Q: The target is a DUF4019 domain-containing protein from Novosphingobium, and the starting design is a nanobody. How does the one sit on the other?

Target sequence: MEYLGSGPIDWLCSAEAFLALVDRDDWAASWQATHKSFQLLNTVDWWAKASEGVRGRVGKPITRRLEKVDFTPAPPNGYWTVTFKARYAKAGDVTETLQMASEDGGWKVTAITVE
Starting nanobody: EVQLVESGGGLVQPGGSLRLSCAASGRSISDYSMAWFRQAPGQEREFVAGIRRSDGSTLYADSVRGRFTNSRDNSKNTLYLQMNSLRAEDTAVYYCAASSRKDYGSSFSEYTMDYWGQGTLVTVSS

Backbone model:
Amino acid sequence: MEYLGSGPIDWLCSAEAFLALVDRDDWAASWQATHKSFQLLNTVDWWAKASEGVRGRVGKPITRRLEKVDFTPAPPNGYWTVTFKARYAKAGDVTETLQMASEDGGWKVTAITVE
Amino acid sequence: EVQLVESGGGLVQPGGSLRLSCAASGRSISDYSMAWFRQAPGQEREFVAGIRRSDGSTLYADSVRGRFTNSRDNSKNTLYLQMNSLRAEDTAVYYCAASSRKDYGSSFSEYTMDYWGQGTLVTVSS
Repeated sequence: MEYLGSGPIDWLCSAEAFLALVDRDDWAASWQATHKSFQLLNTVDWWAKASEGVRGRVGKPITRRLEKVDFTPAPPNGYWTVTFKARYAKAGDVTETLQMASEDGGWKVTAITVE
Repeated sequence: EVQLVESGGGLVQPGGSLRLSCAASGRSISDYSMAWFRQAPGQEREFVAGIRRSDGSTLYADSVRGRFTNSRDNSKNTLYLQMNSLRAEDTAVYYCAASSRKDYGSSFSEYTMDYWGQGTLVTVSS
């Protein structure tokens, strides 16, 4: 991964880093990796409870692959929507979608769906 | 498929109260994440309050927390915003919005909302 310092897809690396935290059930760290607009509306305690519920429904992650990415123009710097096909132990094949927005020169999660 | 119509806006003095209503038709509001947004002159539209589809919990922007109460009445298919302790900076057009997204966590960006009402004007002025 040595070449990634100049890579064109910083938001994809951020999305994957976030999901790695979620895959380990590290709710505090994954919450810290969300955008401030997410944090203002979703307390860490609420996020932990909601995430435990989703984990209970879908089970442990098995595989994940990037399916598509979409850019939406919007103030201030647009949104990237990152879609994965994933397999979970209980739910089987699902679609995971992250929305990413810019913050302080990086990209942070603003929304997540698993369905 | 849901249609949203806001009402209850008006002129009120600082410190006063108003209750906004958002009457929905076509689909049940329980099928959506529901939100109130507002837009003051010369400003971008901003989130005010929401109700998550996933668990029915309510959310508030920091600027209104403790003063505004978001609620719904499923029997009337209506969303309410009770606004207390109103301030001049609360002057705006207030919009009701609905999202069909199945997010379990969201910042309630206006860009995730699929359906919008036409808005109702609230003016807080002495």

A: Mostly through CDR3, the nanobody's longest loop, with help from CDR2 and the framework. Numbers here simply count along each chain, not by an antibody scheme. Both the structures and the binding effects come from computer models, not from experiments, so every outcome below is a prediction.

In the starting model, the binder's CDR3 runs along the target strand T110 to E115. Binder residues Y104 and G105 pair backbone to backbone with target I112, and S107 does the same with T110. The side chain of Y104 also rests on target residues W47, V54 and I112. D103 hydrogen-bonds to target T113, and K102 forms a salt bridge with target E115. Further along the loop, S109 and Y111 reach target Y79. From CDR2, R52 hydrogen-bonds to target L41 and N42 and lies against W46, while D55 hydrogen-bonds to W46. Framework residues E44 and F47 touch target P75 and L41.

Q: Start with Y104, in the middle of CDR3. What does the mutation Y104W do?

A: It is predicted to strengthen binding, so Y104W is kept and becomes the baseline. The tyrosine touches target W47, V54 and I112. The tryptophan keeps all three, adds V22, W27, S51 and V114, and gains a hydrogen bond to S51. The backbone pairing with I112 survives. D103's backbone bond to target T113 and S109's contact with Y79 disappear, yet the balance is favorable. A likely reason is that the larger aromatic side chain covers more of a largely hydrophobic patch.

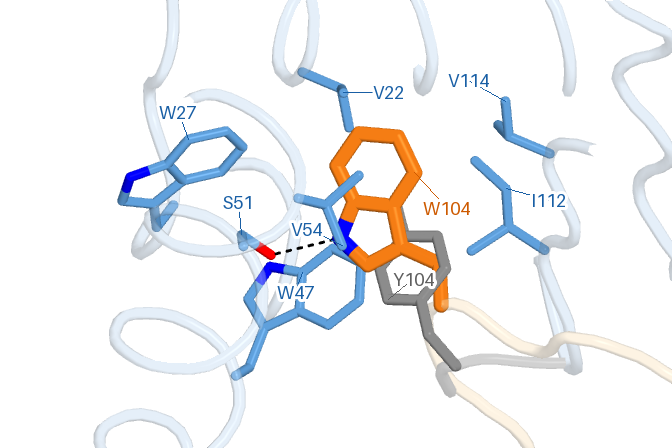
Y104W, with the old side chain in gray, the new one in orange and target residues including W27, W47, V54 and I112 in blue. In every panel, a dashed line is a polar contact in that particular model; a bond that most other predictions lack is treated as absent in the text.

Q: Two positions on, S106 is a small polar residue whose backbone hydrogen-bonds to target N42. What happens with S106A?

A: The modelled interaction gets much weaker, and the baseline stays as it was. That is hard to read from the contacts. The alanine still makes the backbone bond to target N42 and even gains contact with A111. Nearby, binder S107 no longer rests on target T110, while L59 in CDR2 touches L41. The loss of the serine's hydroxyl may matter, but the model shows no target contact that depended on it.

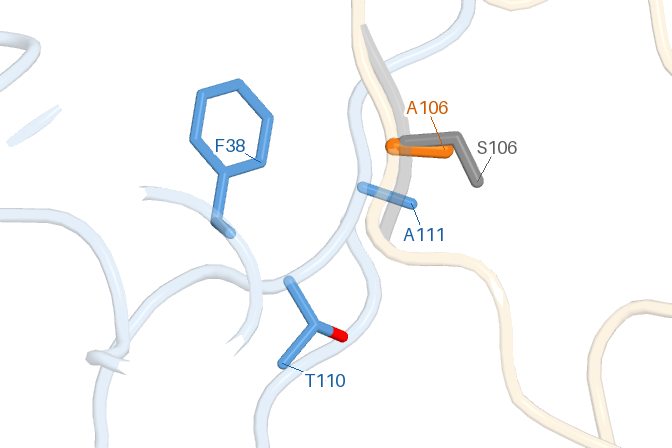
S106A, shown beside target residues F38, T110 and A111.

Q: Now CDR2. R52 hydrogen-bonds to target N42 and to the backbone of L41, and lies against W46. Does R52K, which keeps the positive charge, do the same work?

A: By the model, the mutant is far less likely to bind, so R52 remains in the baseline. With lysine, the prediction doesn't settle on a trustworthy arrangement of the two proteins, and there are no new contacts to compare. Since the charge is unchanged, it probably isn't enough by itself. Arginine's larger head group, able to make several hydrogen bonds at once, is the likelier asset.

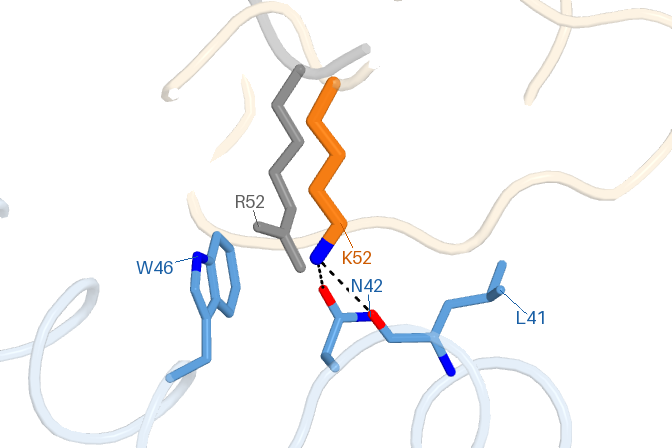
R52K, with target residues L41, N42 and W46.

Q: Back in CDR3, G105 has no side chain and pairs through its backbone with target I112. What about G105Y, which puts a large aromatic there?

A: Predicted affinity is far lower, and the glycine stays. Here too the model gives no dependable placement, so the fate of the I112 pairing can't be read. The probable cause is bulk: a tyrosine needs space that a glycine, lying close to the target strand, leaves unfilled.

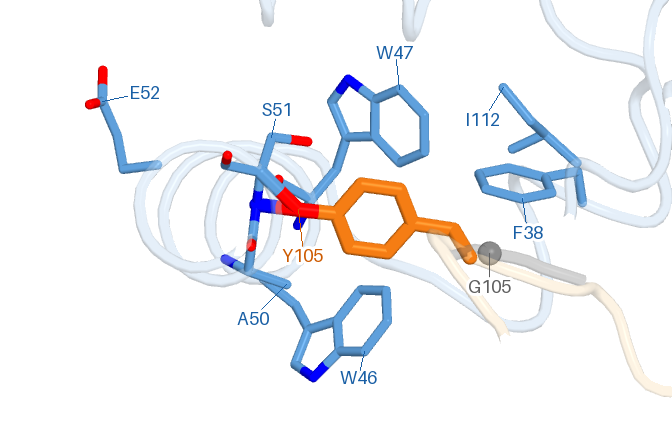
G105Y, with nearby target residues including W46, W47, S51 and I112.

Q: D103 sits next to the tryptophan now at 104, and in the current baseline it makes only light contact with target I112 and T113. How does D103Y fare?

A: It comes out ahead in the prediction, and D103Y joins Y104W in the baseline. The new tyrosine lies against target A111 and T113, where the aspartate offered little. Its neighbors change as well: binder R101 now hydrogen-bonds to target T113 and forms a salt bridge with E115, and K102 pairs through its backbone with V114. An aromatic ring plausibly suits this stretch better than a small charged group, though the model can't say how much of the gain belongs to the tyrosine's own contacts and how much to those of its neighbors.

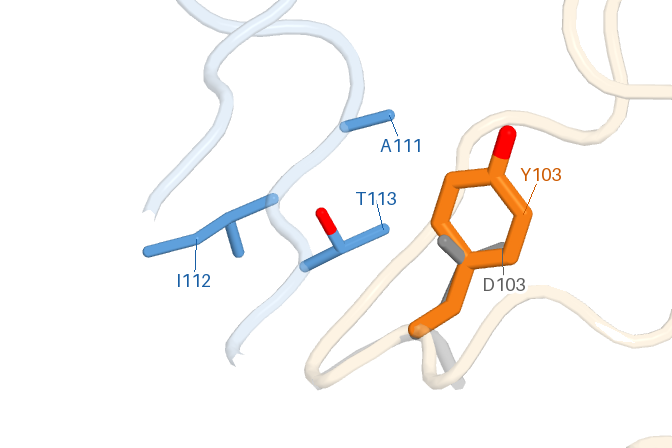
D103Y, with target residues A111, I112 and T113.

Q: D55, in CDR2, hydrogen-bonds to target W46. What does D55G do?

A: It is predicted to weaken binding severely, so the aspartate stays. Glycine has no side chain to replace the bond to W46, and it keeps no steady contact with the target. The damage also appears at a distance, as R101 in CDR3 loses its hydrogen bond to target T113 and its salt bridge with E115. The simplest inference is that the polar link to W46 matters, though glycine's extra flexibility could contribute.

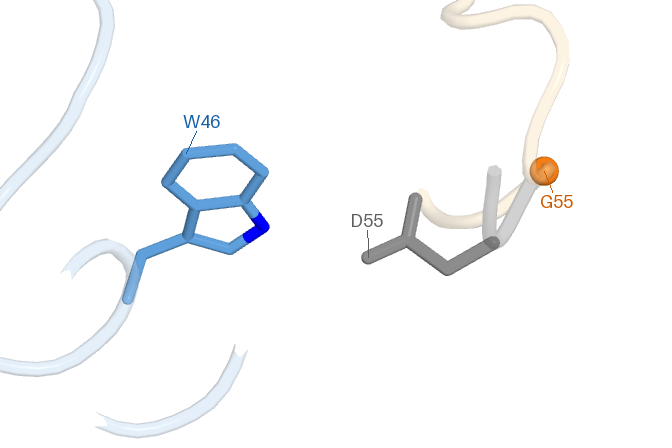
D55G, with target residue W46.

Q: S107 is busy for a small residue. Its backbone pairs with target T110, its side chain hydrogen-bonds to T110's backbone, and it touches S37 and F38. What does the long, charged side chain of S107R change?

A: The mutant falls far behind in the prediction, and S107 is retained. The arginine keeps the backbone pairing with target T110 and gains a hydrogen bond to S37. It loses the side-chain bond to T110's backbone and the contact with F38, and K102 loses its pairing with V114. A long side chain seems a poor substitute for a compact one here, whatever new bond it finds.

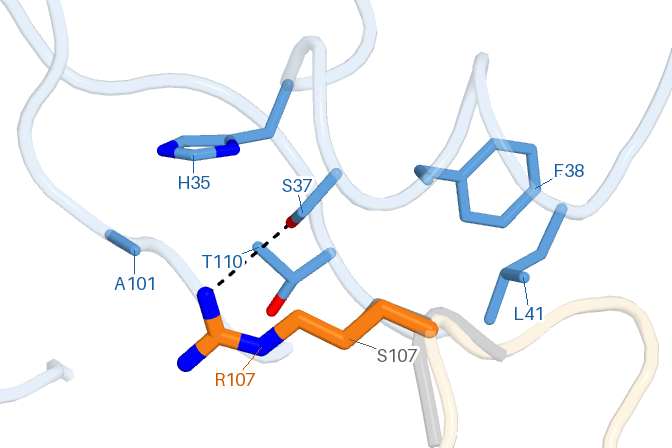
S107R, with target residues including S37, F38 and T110.

Q: Near the end of CDR3, Y111 rests on target T72, A74 and Y79. What does Y111F do, removing only the hydroxyl?

A: Predicted affinity is about the same, so the mutation isn't carried forward. Phenylalanine touches the same three target residues. The tyrosine's hydroxyl makes no listed bond to the target, which fits with its removal costing nothing noticeable.

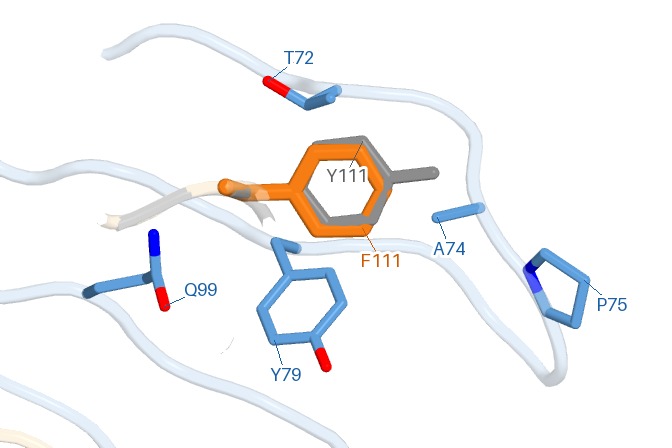
Y111F, with target residues including T72, A74 and Y79.

Q: S109 hydrogen-bonds to target Q99 in the current baseline. How does S109T compare, keeping the hydroxyl but adding a methyl group?

A: The model sees no real difference, and the baseline is unchanged. Threonine gives up the bond to Q99 and rests on target Y79 instead. One modest contact seems to stand in for the other, so this position looks tolerant of a small change.

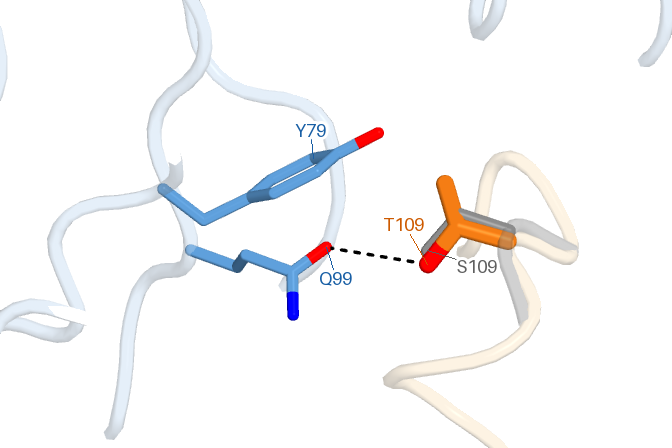
S109T, with target residues Y79 and Q99.

Q: With tyrosine now at 103, is the tryptophan at 104 still needed? What does W104Y do?

A: The modelled interaction becomes much weaker, so W104 stays. Tyrosine still touches target W47, S51, V54 and I112, and keeps the backbone pairing with I112. It loses contact with V22, W27 and V114, along with the hydrogen bond to S51. Around it, R101 loses its contacts with target T113 and K102 its pairing with V114, although Y103 gains contact with I112. This agrees with the first step: the larger aromatic appears to cover the patch better, with or without the tyrosine at 103.

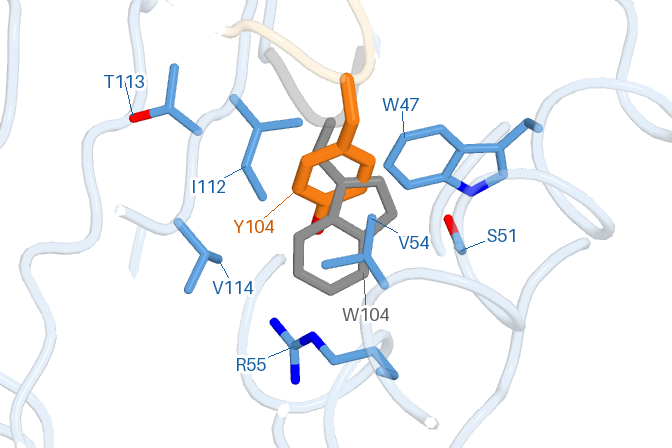
W104Y, with target residues including W47, S51, V54 and I112.

Q: Return to S106. Alanine removed its hydroxyl; what does S106D do, adding a negative charge?

A: It is far less likely to bind, by the model, and the serine stays. As with alanine, the backbone bond to target N42 persists, so its loss can't be the explanation. The changes lie next door. S107's side chain gains hydrogen bonds to target S37 and the backbone of F38 but no longer rests on F38, and K102 loses its contacts with V114 and E115. The position is clearly sensitive in the prediction, but the contacts don't show why.

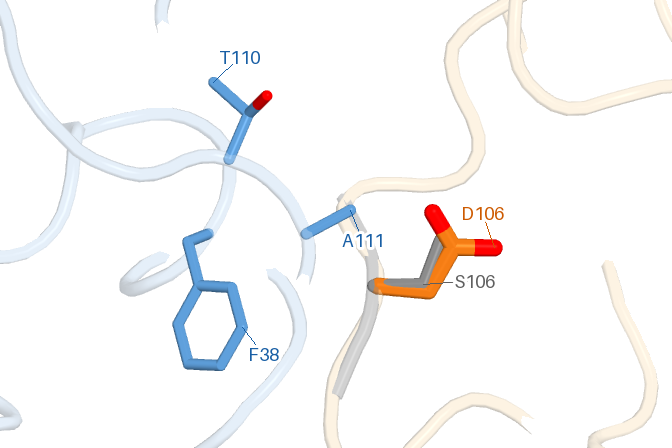
S106D, with target residues F38, T110 and A111.

Q: S28 lies in CDR1, a loop that hasn't come up yet. What does S28T do?

A: Binding is predicted to stay level, and the serine is kept. Neither residue has a steady contact with the target, so a small change here has little to act on directly.

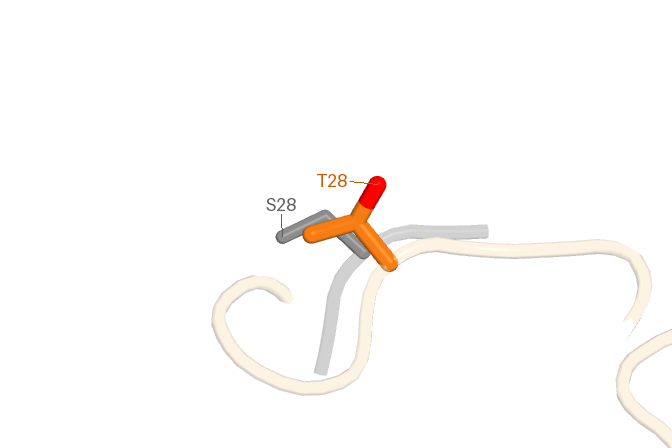
S28T, at a position with no target residue close enough to be drawn.

Q: R101, at the start of the CDR3 contact region, hydrogen-bonds to target T113 and forms a salt bridge with E115. What about R101L, which trades charge for a hydrophobic side chain?

A: Predicted affinity drops sharply, so the arginine remains. Leucine still rests on target T113, but the hydrogen bond and the salt bridge are both gone. An uncharged side chain can't answer E115's negative charge, which is the likely reason for the loss.

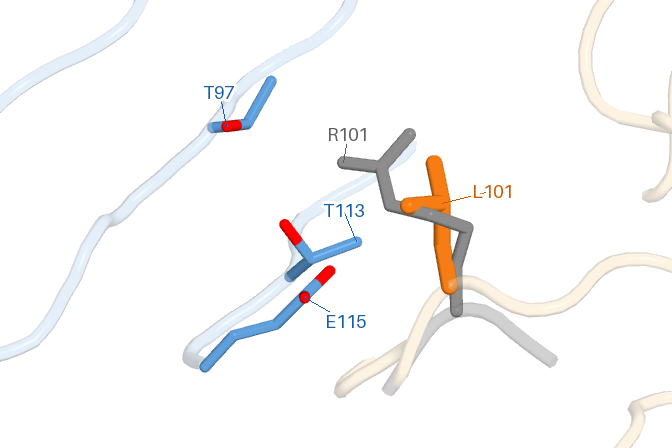
R101L, with target residues T97, T113 and E115.

Q: Phenylalanine was a close relative of tyrosine at 111. What does Y111V do, where the ring goes altogether?

A: It neither gains nor loses appreciably in the prediction, and Y111 stays in the baseline. Valine keeps contact with target Y79 but drops T72 and A74, while S109 picks up contact with Y79. Along with the phenylalanine result, this suggests that neither the hydroxyl nor the ring is essential here.

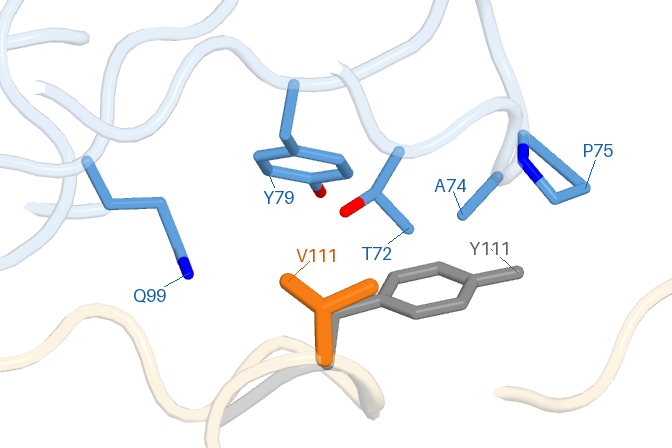
Y111V, with target residues including T72, A74 and Y79.

Q: K102 pairs through its backbone with target V114 and rests on E115. Does K102R, another positive residue, alter that?

A: Hardly: the model rates the two about equally, and lysine stays. Arginine makes the same contacts with V114 and E115. Both side chains are long and positively charged, so either probably suits the negative E115.

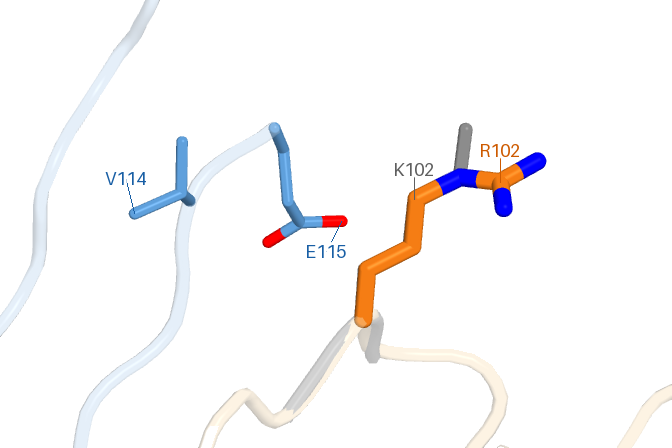
K102R, with target residues V114 and E115.

Q: Arginine at 107 was both long and charged. What does S107Q do, long but neutral?

A: It comes out behind in the prediction, though not by as much as the arginine, and the baseline stands. Glutamine gains hydrogen bonds to target S37 and Y79 and keeps the backbone pairing with T110. Like arginine, it loses the side-chain bond to T110's backbone and the contact with F38. R101's contacts with target T113 and E115 go too. Because a neutral side chain also falls short, charge can't be the whole problem; length is a plausible shared one.

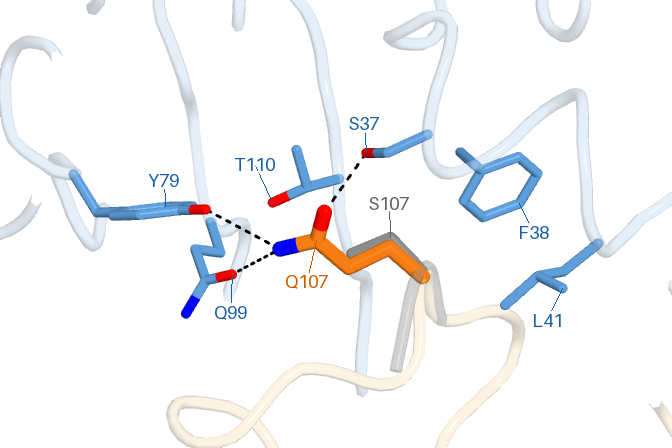
S107Q, with target residues including S37, F38, Y79 and T110.

Q: Which design does that leave as the best, and how does it compare with the start?

A: The best is the starting nanobody with Y104W and D103Y together. It is predicted to bind far more strongly than the start, and its modelled interface is a confident one. Whether it binds in reality is unknown.

Final nanobody: EVQLVESGGGLVQPGGSLRLSCAASGRSISDYSMAWFRQAPGQEREFVAGIRRSDGSTLYADSVRGRFTNSRDNSKNTLYLQMNSLRAEDTAVYYCAASSRKYWGSSFSEYTMDYWGQGTLVTVSS

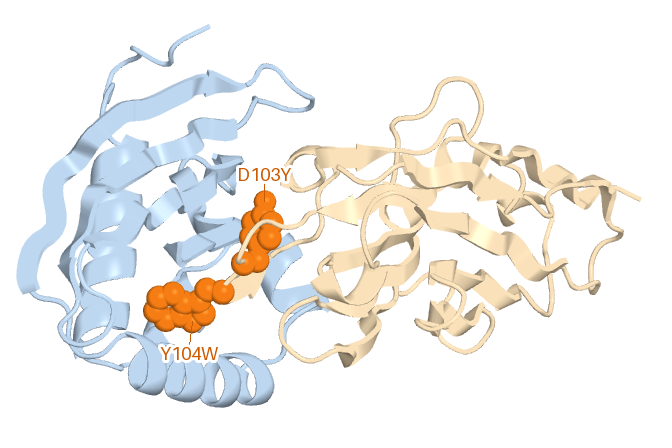
The whole final complex, with the target in pale blue, the binder in pale orange, and the changed side chains at 103 and 104 as orange spheres.

Q: So what does this target want from a binder?

A: The predictions favor a CDR3 that lies along target strand T110 to E115, with a large aromatic at its center. At binder position 104, tryptophan is preferred to tyrosine, in both backgrounds tried, for the hydrophobic patch around target W27, W47, V54 and I112. At 103, tyrosine is preferred to aspartate, the only alternative tested.

Charge matters at the end of the strand. Position 101 wants arginine rather than leucine, facing target E115, while 102 accepts lysine or arginine. In CDR2, the predictions favor keeping R52 and D55, which hold the region around target L41, N42 and W46; a shared charge doesn't let lysine replace R52.

Where the loop runs close to the target, small is safer. G105 should not become tyrosine, and S107 should not become arginine or glutamine, even though both find new hydrogen bonds. S106 is best left alone, since alanine and aspartate both do badly for reasons the contacts don't reveal. Positions 109 and 111 tolerate the changes tried, as does 28, which lies away from the interface, so they offer room for other needs but little predicted gain so far.

The broader lesson is to fill the hydrophobic patch, match the charge at E115, and avoid bulk where the backbone does the pairing. A new hydrogen bond is no guarantee of a better design if it costs contacts already in place.